Student: What surface does this minibinder cover on its target, an inosine/xanthosine triphosphatase from Acholeplasmataceae?

Target: MRKKIYIASINPTKVNAVQTVFANDEVKSLKIKTEVNGQPLNDLETIKGAYLRATKLPMDSIRIGLEAGVKVIGEKVFLINWGILIDENNKVYLAGGTIIPLPSNFKQDLYENNIELADIMDNFLEEEDIRSKQGAIGVFTNDMVKREDIFIHIVKLLYGEYLANNYVDINDILTER

Starting binder: MDVDLSDFDSLEELFNYLLENYEYETGTDFDDIEPYYVFDVGGGHLVMSKEDGKYKAHFLSDDPSEEQYNISFPNDR

Here is the predicted structure of the unmutated complex.
Amino acid sequence: MRKKIYIASINPTKVNAVQTVFANDEVKSLKIKTEVNGQPLNDLETIKGAYLRATKLPMDSIRIGLEAGVKVIGEKVFLINWGILIDENNKVYLAGGTIIPLPSNFKQDLYENNIELADIMDNFLEEEDIRSKQGAIGVFTNDMVKREDIFIHIVKLLYGEYLANNYVDINDILTER
Amino acid sequence: MDVDLSDFDSLEELFNYLLENYEYETGTDFDDIEPYYVFDVGGGHLVMSKEDGKYKAHFLSDDPSEEQYNISFPNDR
């Protein structure tokens, strides 16, 4: 029996990644409008973003949320990715994606000046005369890793955890209930 | 949809036609470098992206009972 899968994004790269993993299932997408409180600046905000997007999808389906953000370890800022899958019985599965460092001067812009990563990247690409790549990950890995690859990997992790019954209590992870 | 897909040989041709002739909005995700485009094509939306010269497209019907599908042409493979 074909499963019904929803992804909380209409971004073609994310949709294609879910379709790749669920190739024999019905995959539908919805643009989920979230409250704009700024970009995710740590793991918990990024996980919460992915979770909240997934919760707004139809409950009679497997519901997938993918969220990117940044975090700080010491003096360095890192690009991070998290995914959430909520199954038909409301069990929650969680997986982290690829983590790479970003240029150190991005930290002040992101955390002190509240500048969006997209704007920081636009300026960086212009100043360095870099042609467009596949997202920030592509820029900082010379396209050895592409955005779709990150999403395919996270979705494979989530689906594998679902098959293995490796769910979490999301309240153990989020700091506020 | 208002667009006859048989008029096109590639996603690039389709994309350029839609940019010239249809109303659209753009969107970006947190770590996107390029925006994606949402074209109102009657009966639903065509969502397209271009990343590193590669185009993607899928159709979102206004009828929630209909399946989403990807659009491709032989010249894009």

Tutor: The binder's sheet lies over the target's Ile10, Asn11 and Pro12, while an acidic binder loop reaches toward the target's Lys14, Ala68, Met121 and Arg147. Every structure and binding outcome here comes from computation, not experiment. Each round modifies the reference, the best design so far.

Student: What does I33K/E67N do?

Tutor: Binder Ile33 rests against the target's Met121, Leu125, Gly135 and Val139, and binder Glu67 forms a salt bridge with target Arg2. The pair is predicted to bind much worse. Lys33 touches only target Asp122, and Asn67 finds no lasting partner. Giving up a hydrophobic contact for a charged side chain is a plausible cause, though both replacements could contribute.

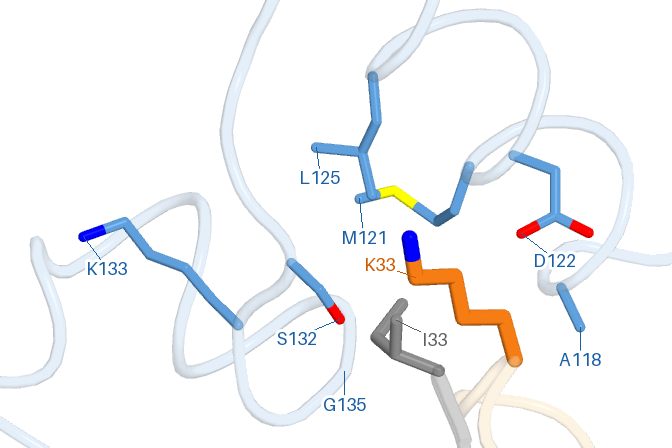
I33K near target Met121, Asp122 and Leu125, with the old side chain gray, the new one orange and target residues blue. Throughout, dashed lines are the polar contacts of just the one model drawn; the description keeps to bonds found in a majority of the models.

Student: And D31T/V47I?

Tutor: Binder Asp31 pairs with target Arg147, touches Ala68 and makes a backbone hydrogen bond to Ala136. Binder Val47 sits on target Ile10 and Pro12. Predicted binding is worse. Ile47 keeps the same partners, but Thr31 only grazes its neighbors, so the lost salt bridge and hydrogen bond may be responsible.

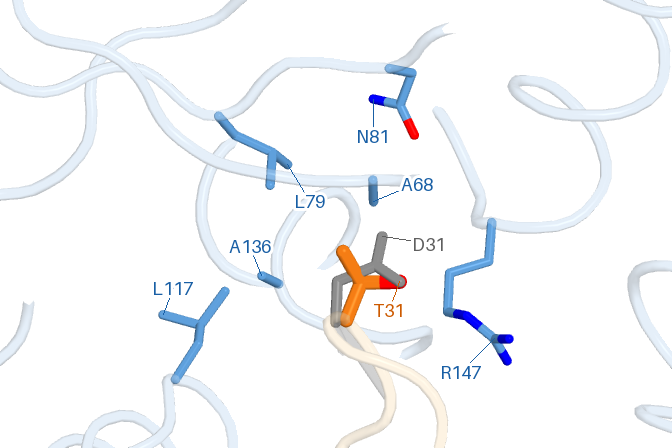
D31T beside target Ala68, Ala136 and Arg147.

Student: What about V47I/D52I?

Tutor: Besides Val47, this replaces binder Asp52, which touches target Gln134 and pairs with Lys146, close to the like-charged Asp143. This too is predicted to bind worse. Ile52 meets target Ser132 instead, and binder Glu51 loses its backbone hydrogen bond to Gln134. Isoleucine may suit this polar patch poorly, but V47I appears in both losses and cannot be cleared.

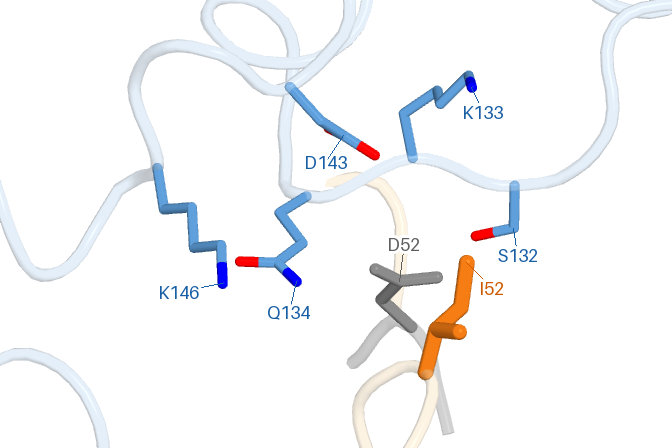
D52I near target Ser132, Gln134 and Lys146.

Student: How does T28R/M48I fare?

Tutor: Binder Thr28 has no stable contact, and Met48 only brushes target Pro12. The design is predicted to bind better and becomes the reference, carrying both replacements. Arg28 lies against target Ala118 and forms a salt bridge with Asp122, while Ile48 remains marginal. A long, positive side chain reaching an unused acid is the likelier explanation, even though binder Asp52 loses its salt bridge.

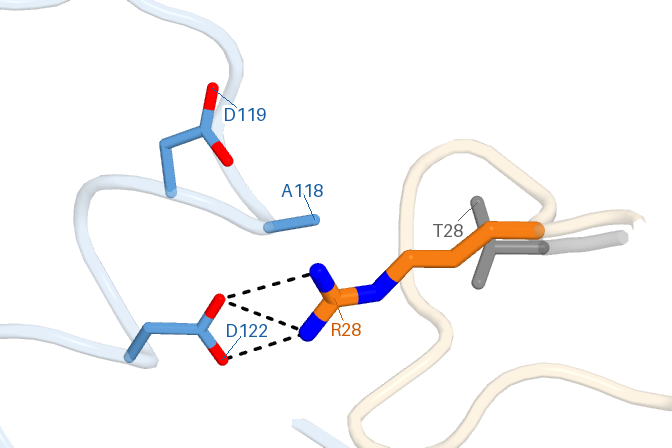
T28R beside target Ala118, Asp119 and Asp122.

Student: What happens with D29E/N70M?

Tutor: Binder Asp29 hydrogen-bonds to target Asn11 and pairs with Lys14; binder Asn70 hydrogen-bonds to target Gln19. The prediction is worse binding. Glu29 adds links to target Ser9 and Arg147, but binder Asp32 loses its bond to Asn11, and Met70 trades the Gln19 bond for contact with Asn16. The longer acid may disturb its neighbor, so extra contacts need not mean a gain.

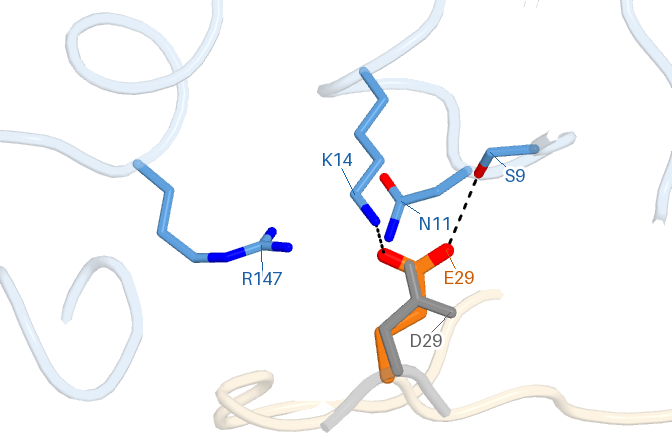
D29E among target Ser9, Asn11, Lys14 and Arg147.

Student: And F30N/Q68S?

Tutor: Binder Phe30 nestles among target Gln39, Ala68, Gly69, Val70 and Leu117. Binder Gln68 leans on target Lys28 and hydrogen-bonds to Ser29. Together the replacements are predicted to bind worse. Asn30 gains hydrogen bonds to the target backbone but leaves Val70 and Leu117, and Ser68 seems too short to hold Ser29. Either loss could matter.

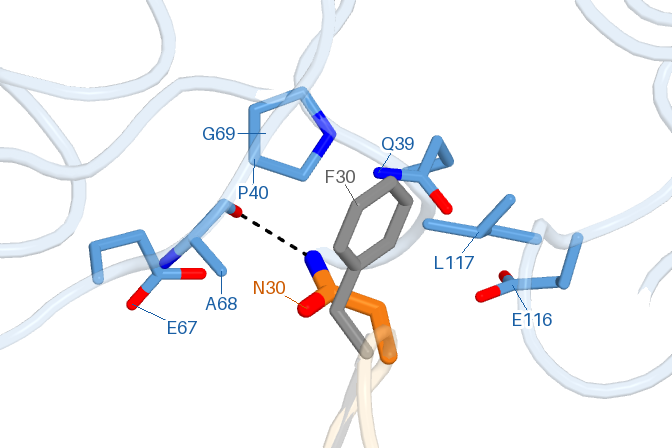
F30N near target Gln39, Ala68 and Leu117.

Student: What comes of D32S/H58Y/E67P?

Tutor: Binder Asp32 links target Asn11 and Arg147. His58 hydrogen-bonds to the backbone of target Ile10 and touches Pro12 and Val15, and binder Glu67 has its Arg2 salt bridge. Predicted binding is about the same, so the reference stays. Tyr58 keeps histidine's contacts, packs against Ile10 and hydrogen-bonds to target Ser29. Ser32 and Pro67 give up the salt bridges, so gains and losses may cancel.

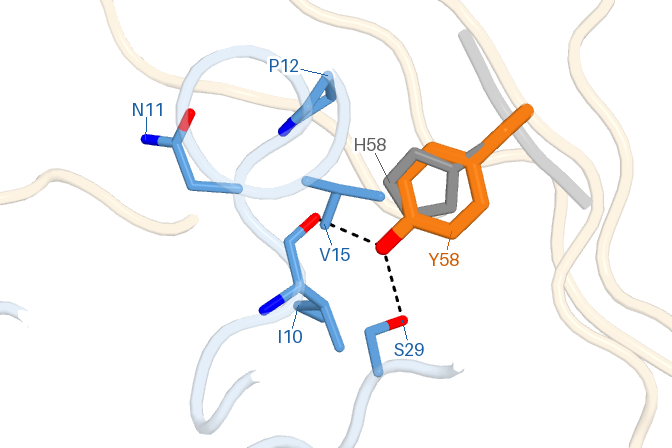
H58Y beside target Ile10, Pro12, Val15 and Ser29.

Student: What about F30W/L60T/E67Y?

Tutor: This replaces binder Phe30 and Glu67 again, plus Leu60, which rests on target Ile10. It is predicted to bind far worse. Trp30 shifts toward target Gly38, Pro40 and Glu116, perhaps too bulky for phenylalanine's site. Thr60 leaves Ile10, and Tyr67 holds nothing steadily. The three effects cannot be separated.

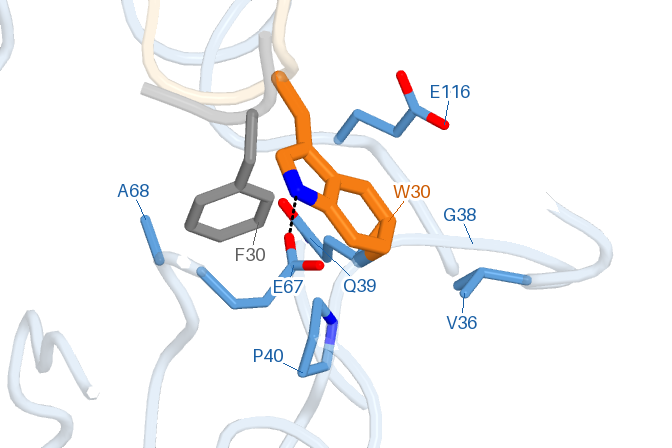
F30W near target Gly38, Gln39, Pro40 and Glu116.

Student: And I48L/E51D/N70F?

Tutor: Binder Ile48 skims target Pro12, Glu51 bonds to target Thr13, Gln134 and Arg147, and Asn70 to Gln19. Binding is predicted to be worse. Leu48 stays peripheral, and Phe70 lies across target Val15, Asn16 and Gln19 without the hydrogen bond. Asp51 merely touches Gln134: it keeps the charge but, one carbon shorter, apparently lacks the reach.

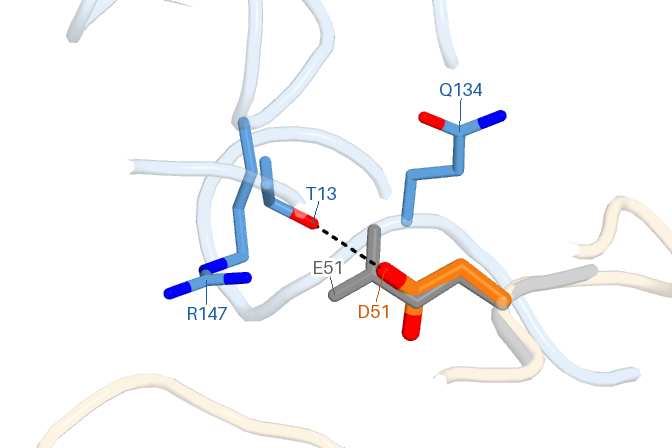
E51D near target Thr13, Gln134 and Arg147.

Student: What does F30D/I33N give?

Tutor: Binder Phe30 and Ile33 cover the target's Val70 and Leu117, and Met121 and Leu125, respectively. Much worse binding is predicted. The binder's placement is too uncertain to assign new contacts. Making both of these hydrophobic residues polar may leave the loop without an anchor.

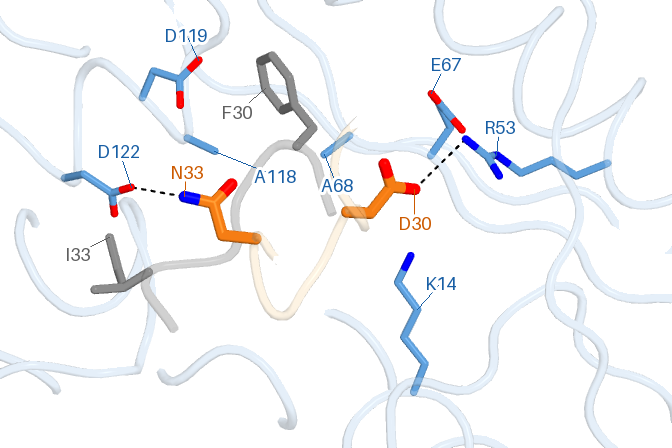
F30D/I33N with target Lys14, Ala68, Ala118 and Asp122.

Student: How about F30E/K56L?

Tutor: Alongside Phe30, this replaces binder Lys56, which touches target Pro12 and Asn16 and pairs with Glu148. Predicted binding hardly changes, and the reference stands. Leu56 keeps the packing without the salt bridge. Glu30 touches target Pro40 and sits near the like-charged target Glu67. The contacts don't explain the tie, which cautions against calling Phe30 indispensable.

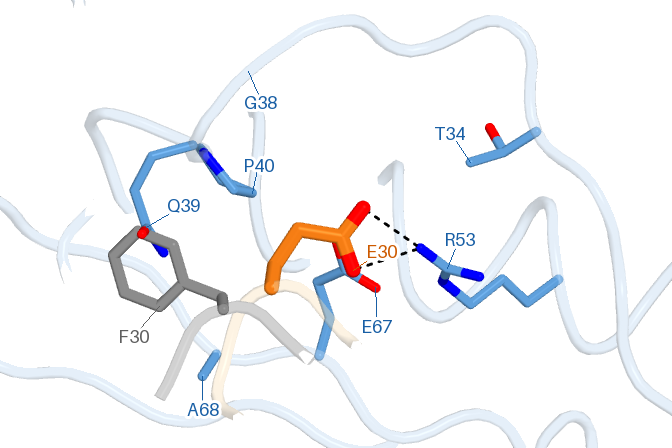
F30E near target Gln39, Pro40 and Glu67.

Student: And V38I/V47S?

Tutor: Binder Val38 just reaches target Ile10, while Val47 covers Ile10 and Pro12. This pair is predicted to bind worse. Ile38 now meets target Ile10 and Lys31, and Ser47 hydrogen-bonds to the Ile10 backbone. However, binder His58 loses its own bond there and its contact with Pro12. Serine may disrupt that arrangement, though its effect isn't isolated.

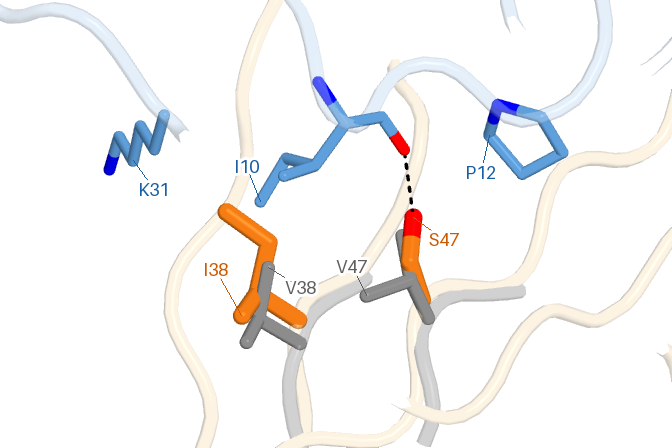
V47S and V38I beside target Ile10, Pro12 and Lys31.

Student: What happens with G27F/I48M/H58Y?

Tutor: Binder Gly27 has no regular partner, Ile48 skims target Pro12, and His58 holds target Ile10, Pro12 and Val15. The trio is predicted to bind better and becomes the reference. Phe27 lies against target Lys31, Tyr58 again adds Ile10 packing and the Ser29 hydrogen bond, and Met48 restores the starting residue. The aromatic rings probably help by covering more surface, but neither earns the credit alone.

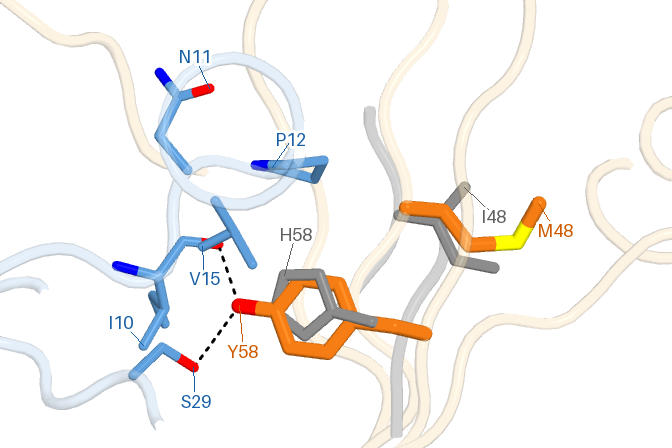
H58Y and I48M near target Ile10, Pro12, Val15 and Ser29.

Student: What about V38A/K54R?

Tutor: Binder Val38 and Lys54 make only glancing contact with target Ile10 and Gln134, respectively. The design is predicted to bind about equally well and isn't kept. Ala38 loses touch, and Arg54 approaches the like-charged target Lys146. Both positions seem peripheral.

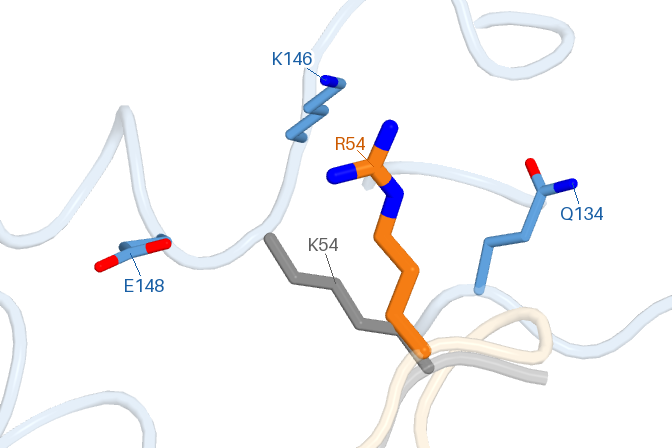
K54R near target Gln134, Lys146 and Glu148.

Student: And D32S/K54R?

Tutor: Binder Asp32 bonds to target Asn11 and Arg147, and Lys54 grazes Gln134. Predicted binding is essentially unchanged, so the reference stays. Ser32 only rests against Arg147, and Arg54 remains marginal. Binder Asp29 picks up a salt bridge to Arg147, so neighboring acids may cover for one another.

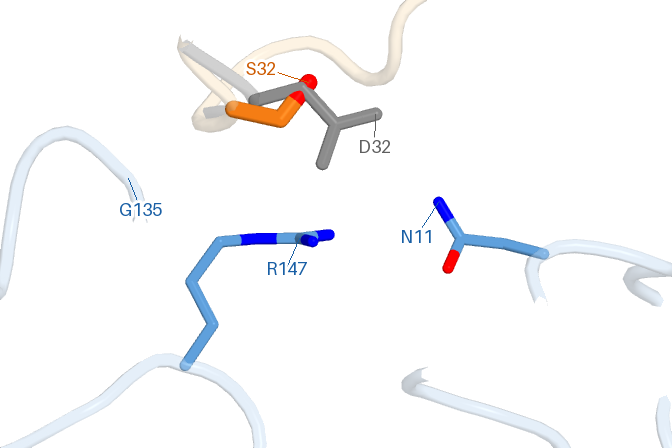
D32S near target Asn11, Gly135 and Arg147.

Student: Which design comes out best?

Tutor: The one carrying G27F/T28R/H58Y. It is predicted to bind far better than the start, with a confidently modelled interface.

Final binder: MDVDLSDFDSLEELFNYLLENYEYETFRDFDDIEPYYVFDVGGGHLVMSKEDGKYKAYFLSDDPSEEQYNISFPNDR

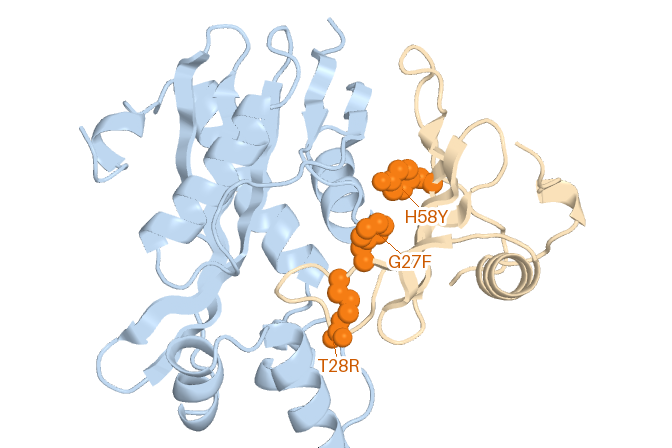
The final complex, with the target pale blue, the binder pale orange and side chains that differ from the start as orange spheres.

Student: So what does this target want from a binder?

Tutor: Replacements always come in groups here, so each preference is an inference. The predictions favor hydrophobic Ile33 against target Met121 and Leu125, and Arg28 reaching target Asp122. They favor aromatic Phe27 on target Lys31, and Tyr58 with Val47 over target Ile10 and Pro12. Phe30 suits the site by target Val70 and Leu117, although one glutamate variant ties.

The target's Lys14 and Arg147 call for acids of suitable length: binder Asp29, Asp31 and Glu51. Binder Gln68 and Asn70 supply hydrogen bonds at the edge, while positions 32 and 54 look more forgiving. The predictions argue against polar residues at 33, tryptophan at 30, a shorter acid at 51, and trading the hydrogen bond at 70 for hydrophobic bulk.